# Nanobody mutations against a MarR family regulator from Agreia

The target is a MarR family DNA-binding transcriptional regulator from Agreia, possibly just one domain of it.

Target sequence: MTENWLTPAEAGLWRQWVDVQWKLERRLGEQLRPFGLTHGEYAILSILEANGPTGCRMTRLGELTQNPKTRLTQQVRRLEQAHLVSRAAVEEDARGVRVVLTDEGRRVLAAAAPGHSHVVRELVVGHIGEEDARVFARVLRDIENRLDAQGQAAGS

Starting nanobody, numbered sequentially along the chain: QVQLVESGGGLVQTGDSLRLSCAASGRTSRLYEMGWFRQAPGKERELVAAIDFIFPFTYYADFAKGRFTISRDNAKNMLYLRMSSLKPEDTAVYYCAATREAIVFYEEEEFDYWGQGTQVTVSS

Folding the sequences together gives this model.
């Protein structure tokens, strides 16, 4: 019997997943660099636009980005310093702080989005046939379900 | 648990406009997508429109393009469907639906939470 590590096939798939993720992150970062954005910052702007002009509470952003509050706070501060977002108090809820795209944030997002979408389409999703997309989506969903189940069991 | 309650349905005439509302309550902070489905008598439930909370885009079924607009008010946890130029074939029960996971194919099986529906009847 071999070691209690991954099988050769499992190790190969895991290494491939990691390699692809790192290469993709680098390409996404390169496309966003002229706009002064990291990939994580672009994601925040995208989420804010998707959630409408009244913006998004910090807790909502944390849920949608899967970021811990500390990291999210640092990202929002940098975006605020760059004048791409602002913070607004919720008048009817003094505990709530909303993050809102500024006009400049919306303009920068609109300028960056076509190139970002092009990279994603050209390198990842635009060349996947329907049958492969179905298999890929199923595998990803199974992984997500296992991750979510462990999170629910560990959380209280 | 997420609860969805639709309102705004009713009897209207061909050519009229109508706005449907869906109030979401409970643990809504992780909803990734919401949408509207409809079911006409004797037909299967079909997607009308959907809105994504990660990417700023919307999806519309072909019959809805140019006539229907999906929108959301995050502060009120409301989803809307503004329907214009209504036709008798739009007569159906309209359902609000939501999911906490990404949707790929916009099929009804991918949505986790459903409202009870609101009837829209368009007379000729």

All structures here are predicted, and every judgment of binding is computed from them rather than measured.

## D52K and F55L

The first design makes two CDR2 mutations, D52K and F55L, and is predicted to bind far more weakly than the starting nanobody. Originally D52 grazes target A50, and F55 grazes S46 and A50. The variant yields no reliable pose, so we cannot tell whether the charge reversal or the lost ring matters more. The starting nanobody remains the current lead.

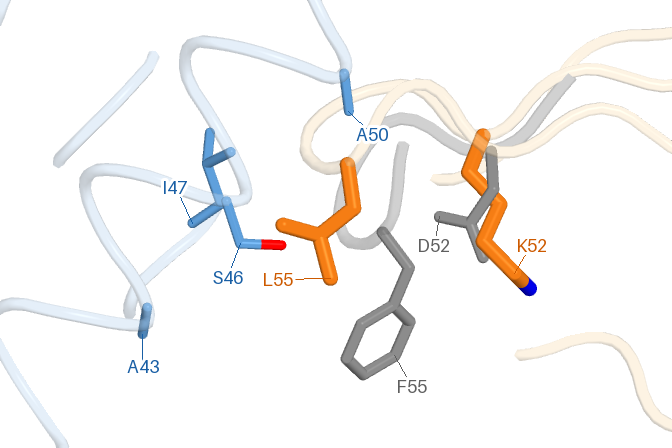
D52K and F55L overlaid on the earlier pose near target A43, S46, I47 and A50, with old side chains gray, new ones orange and target residues blue. Dashes in these pictures mark polar contacts in a single prediction; a bond that most other predictions lack is treated as absent in the text.

## F55Y

The predicted effect of F55Y on affinity is beneficial. Tyrosine keeps the ring and makes the same glancing contact with target S46 and A50, so the added hydroxyl offers no direct explanation. Next door, binder I54 gains a backbone-to-backbone hydrogen bond with target I47, which suggests that CDR2 sits better, although binder V104 loses its packing against target A137. This design becomes the current lead.

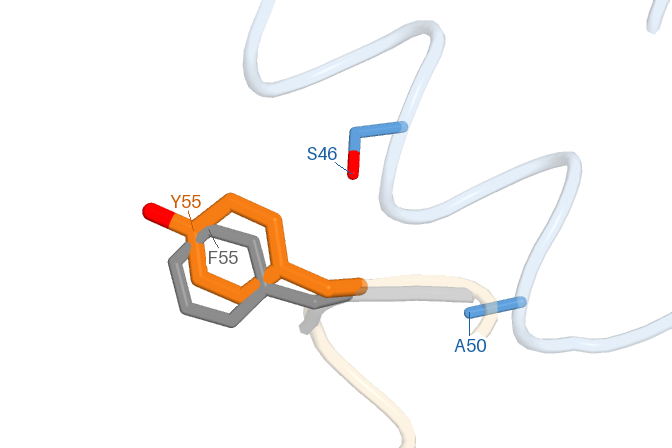
F55Y beside target S46 and A50.

## Y32K

With Y32K in CDR1, the interface is expected to weaken. The tyrosine rests against target L64 and hydrogen-bonds to Q66, whereas lysine forms a salt bridge with target E144. Binder T28 and L31 also lose their backbone hydrogen bonds to target R60, and binder R30 stops packing against target E63. In this background, the new ion pair seems not to repay the loosening of CDR1, and we keep Y32.

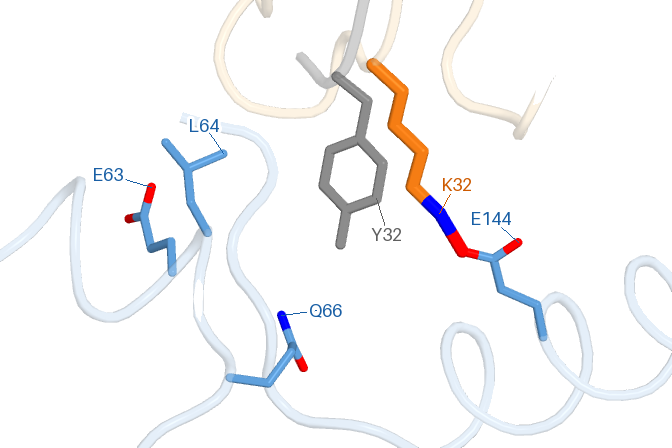
Y32K with target E63, L64, Q66 and E144.

## P56W and E101D

Predicted affinity falls sharply with P56W and E101D. In the current lead, P56 in CDR2 nestles against target E49 and A50, while E101 in CDR3 packs against target R141 and forms a salt bridge with it. No dependable pose emerges for the variant. Tryptophan may be too bulky for the proline's place, or aspartate too short, and neither is kept.

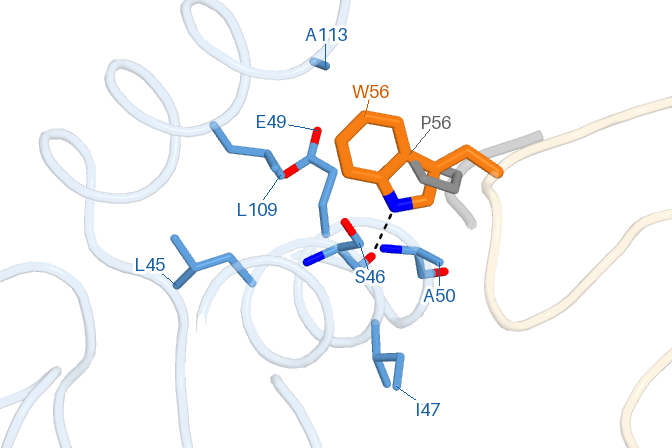
P56W among target L45, S46, I47, E49, A50, L109 and A113.

## T28Q and Y55S

T28Q with Y55S is a probable impairment of binding, and a large one. In CDR1, Q28 loses the backbone hydrogen bond that threonine makes to target R60. S55 still brushes target S46 and A50, but without a ring. The binder framework gains hydrogen bonds to target N51 and T54, while CDR1 gives up further contacts with R60, E63 and L64. Either mutation could drive that shift, and both are dropped.

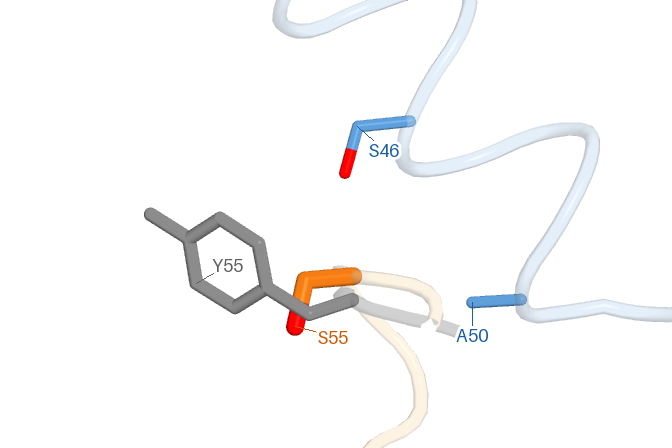
Y55S beside target S46 and A50.

## I54V and E101Q

Built from the current lead, the I54V and E101Q design is predicted to be the stronger binder. In CDR2, V54 retains the backbone hydrogen bonds to target S46 and I47 and the packing on I47, though it no longer reaches L64. Q101 gives up the salt bridge but lies against target R141 and E144. Glutamate here sits close to target D148, so a neutral amide plausibly relieves repulsion, but the two mutations are not tested apart. The backbone hydrogen bond to target R141 also passes from binder A102 to E110. Both mutations enter the current lead.

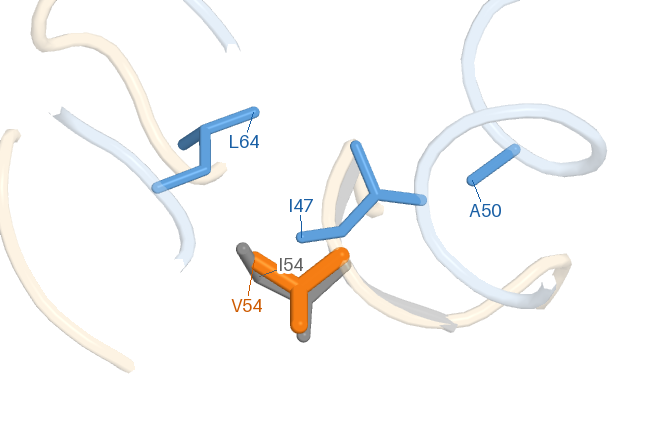
I54V with target I47, A50 and L64.

## R100N and F111Y

No real effect on affinity is expected from R100N and F111Y. Both lie in CDR3 and hardly engage the target: R100 only skims target Q152, and N100, F111 and Y111 make no persistent contact. That likely explains the tolerance, and the current lead stands.

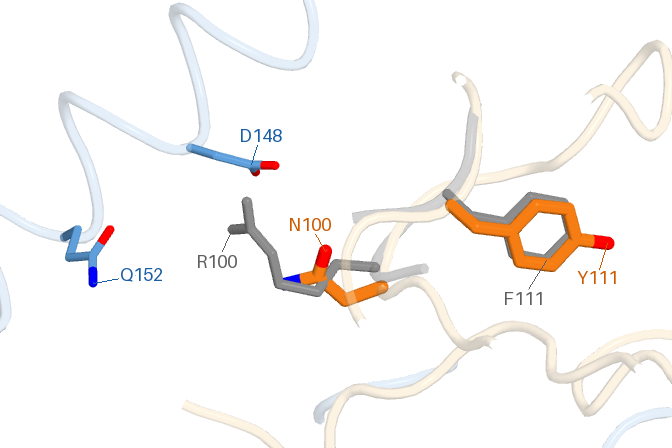
R100N and F111Y, with target D148 and Q152.

## F53L and Q101K

Under F53L and Q101K, the modelled interface becomes much weaker. F53 in CDR2 packs against target N51 and R60 and makes a backbone hydrogen bond to N51, whereas leucine manages only light contact. CDR1 also loses contacts with target R60, L64 and Q66. K101 packs against target R141 and E144 just as glutamine does, so the visible damage centers on position 53, though this pair alone cannot assign the blame. Neither is retained.

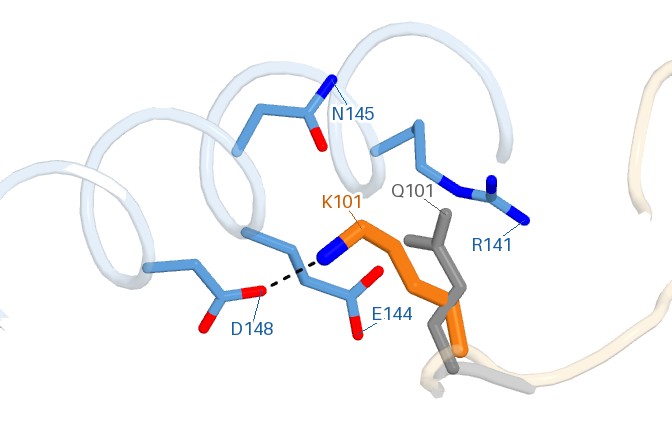
Q101K with target R141, E144, N145 and D148.

## F105E

The F105E design's computed affinity drops steeply. F105 in CDR3 lies across target A133, R134 and A137, a helical surface where two alanines and an arginine's aliphatic stem suit a broad nonpolar ring. Glutamate could in principle pair with R134, but the variant finds no convincing pose. The patch appears to need hydrophobic cover, so F105 stays.

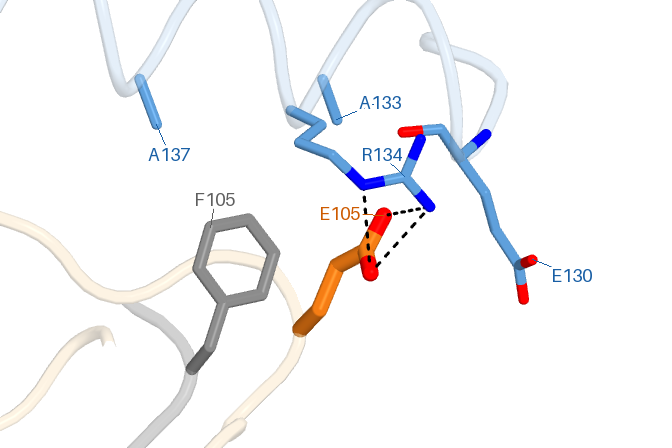
F105E with target E130, A133, R134 and A137.

## F53L

On its own, F53L probably impairs binding severely. Leucine holds none of phenylalanine's contacts with target N51 and R60. Binder T28 also lets go of target R60, and binder R30 loses both its packing and its salt bridge with target E63. I read the ring as a support for CDR1 as well as a contact itself. Its loss could account for the earlier result with Q101K, and we keep F53.

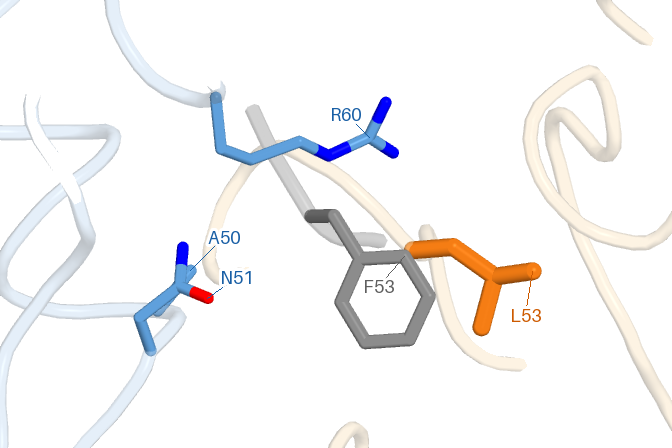
F53L with target A50, N51 and R60.

## T28W and E110D

Adding T28W and E110D to the current lead gives a design predicted to bind more weakly. W28 merely grazes target R60, losing threonine's backbone hydrogen bond. In CDR3, D110 forms a salt bridge with target R141 in place of a backbone hydrogen bond, and binder F105 slips off target A137. The ion pair apparently fails to offset these losses, and neither mutation goes forward.

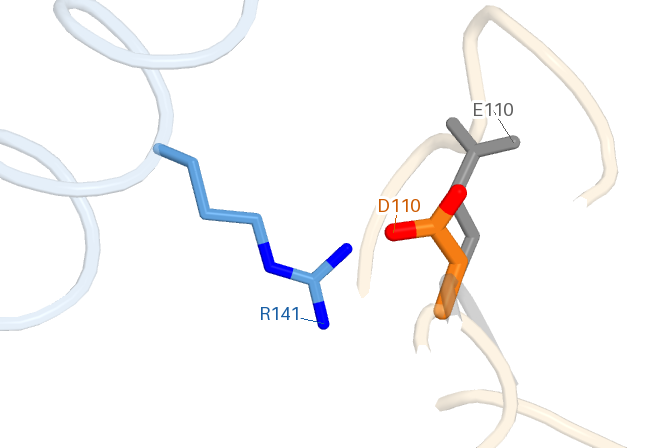
E110D beside target R141.

## Y32K, with V54 and Q101 in place

In this background, Y32K is expected to leave affinity about the same. Lysine again trades contacts with target L64 and Q66 for a salt bridge to E144, but this time the other CDR1 contacts survive. Its cost therefore seems to depend on the surrounding residues. The current lead is unchanged.

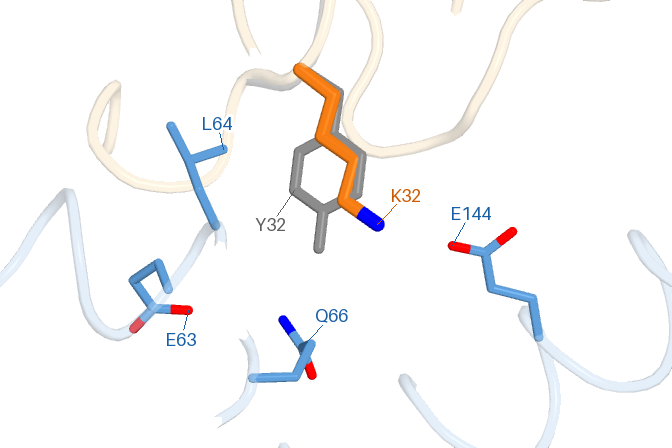
Y32K with target E63, L64, Q66 and E144.

## D52T and P56S

With D52T and P56S, the interface is predicted to weaken greatly. T52 loses aspartate's light touch on target A50, and S56 only brushes A50, where proline packs against both E49 and A50. CDR1 also loses contacts with target R60 and E63. D52 and P56 may hold CDR2 in a shape that seats the neighboring loop, though their separate roles are unresolved. Both mutations are set aside.

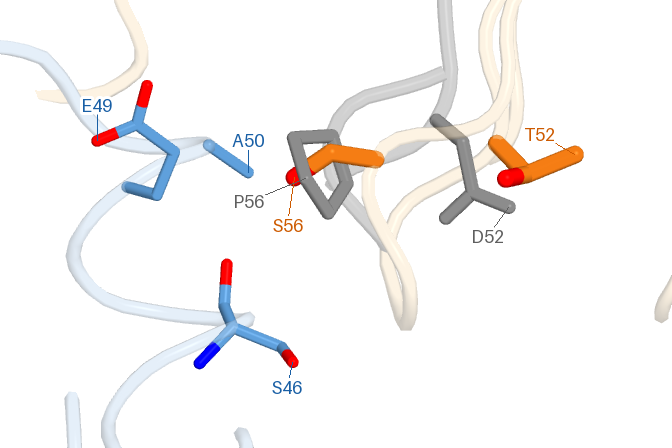
D52T and P56S near target S46, E49 and A50.

## Y32K and I103A

Predicted affinity increases with Y32K and I103A. K32 now only skims target L64 and E144, without tyrosine's hydrogen bond to Q66. In CDR3, I103 has no lasting target contact, while A103 lightly touches R141. Since Y32K alone is neutral in this background, the gain probably comes from I103A or from the combination. The contacts explain little, as binder V54 and F105 actually lose packing against target I47 and A137, respectively. This design becomes the current lead.

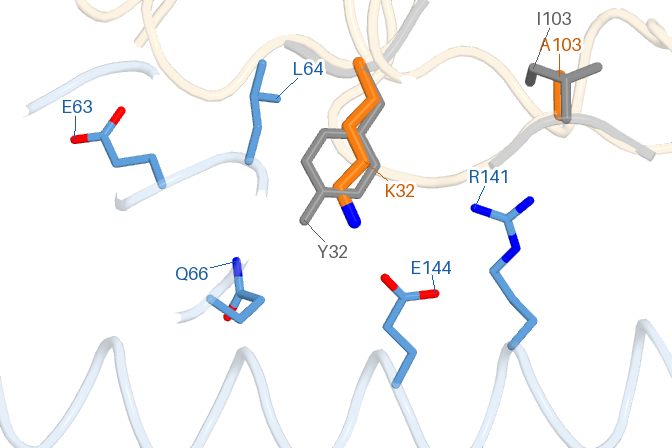
Y32K and I103A with target E63, L64, Q66, R141 and E144.

## L31D and F53L

L31D with F53L is a probable large setback for binding. In CDR1, D31 loses leucine's backbone hydrogen bond to target R60, despite offering a complementary charge. L53 keeps its backbone hydrogen bond to target N51 but not the packing, and the salt bridge from binder R30 to target E63 disappears. F53L is already damaging alone, so the cost of L31D is uncertain. Neither is adopted.

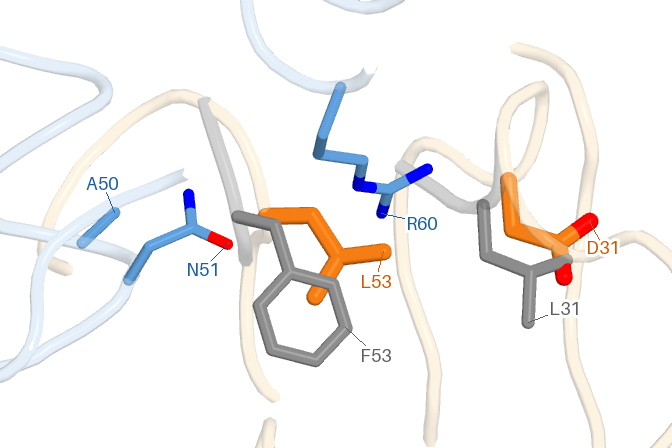
L31D and F53L with target A50, N51 and R60.

## The final design and what the target wants

The best design carries Y32K, I54V, F55Y, E101Q and I103A. It has a confidently modelled interface and is predicted to bind far better than the starting nanobody.

Final sequence: QVQLVESGGGLVQTGDSLRLSCAASGRTSRLKEMGWFRQAPGKERELVAAIDFVYPFTYYADFAKGRFTISRDNAKNMLYLRMSSLKPEDTAVYYCAATRQAAVFYEEEEFDYWGQGTQVTVSS

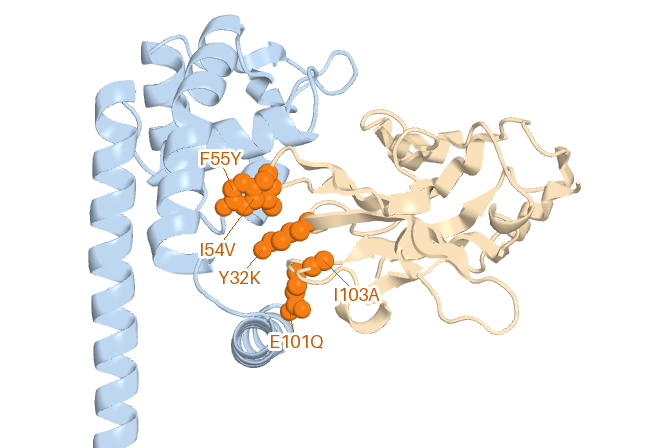
The final complex, with the target pale blue, the binder pale orange and side chains that differ from the start as orange spheres.

The predictions favor a binder that holds three patches. Against target S46 to N51, CDR2 does best with phenylalanine at 53, a small branched residue at 54 making backbone hydrogen bonds to S46 and I47, tyrosine at 55 and the original D52 and P56. In CDR1, the backbones of S29 and L31 engage target R60, while the positive R30 pairs with target E63. Position 32 can take tyrosine or lysine, depending on context.

In CDR3, the models favor the aromatic F105 on target A133 and R134, with binder V104 against target A137 and binder E107 pairing with R134. Neutral Q101 fits the mixed charges of target R141 and E144 and hydrogen-bonds to R141 and N145, while a small residue appears to suit binder position 103.

The predictions argue most clearly against leucine at 53 and glutamate at 105. Replacing T28, D52 or P56, or removing the ring at 55, also looks risky, though these changes appear only in pairs. A new salt bridge is not enough to raise predicted affinity here, particularly when existing packing and backbone hydrogen bonds are lost along the way.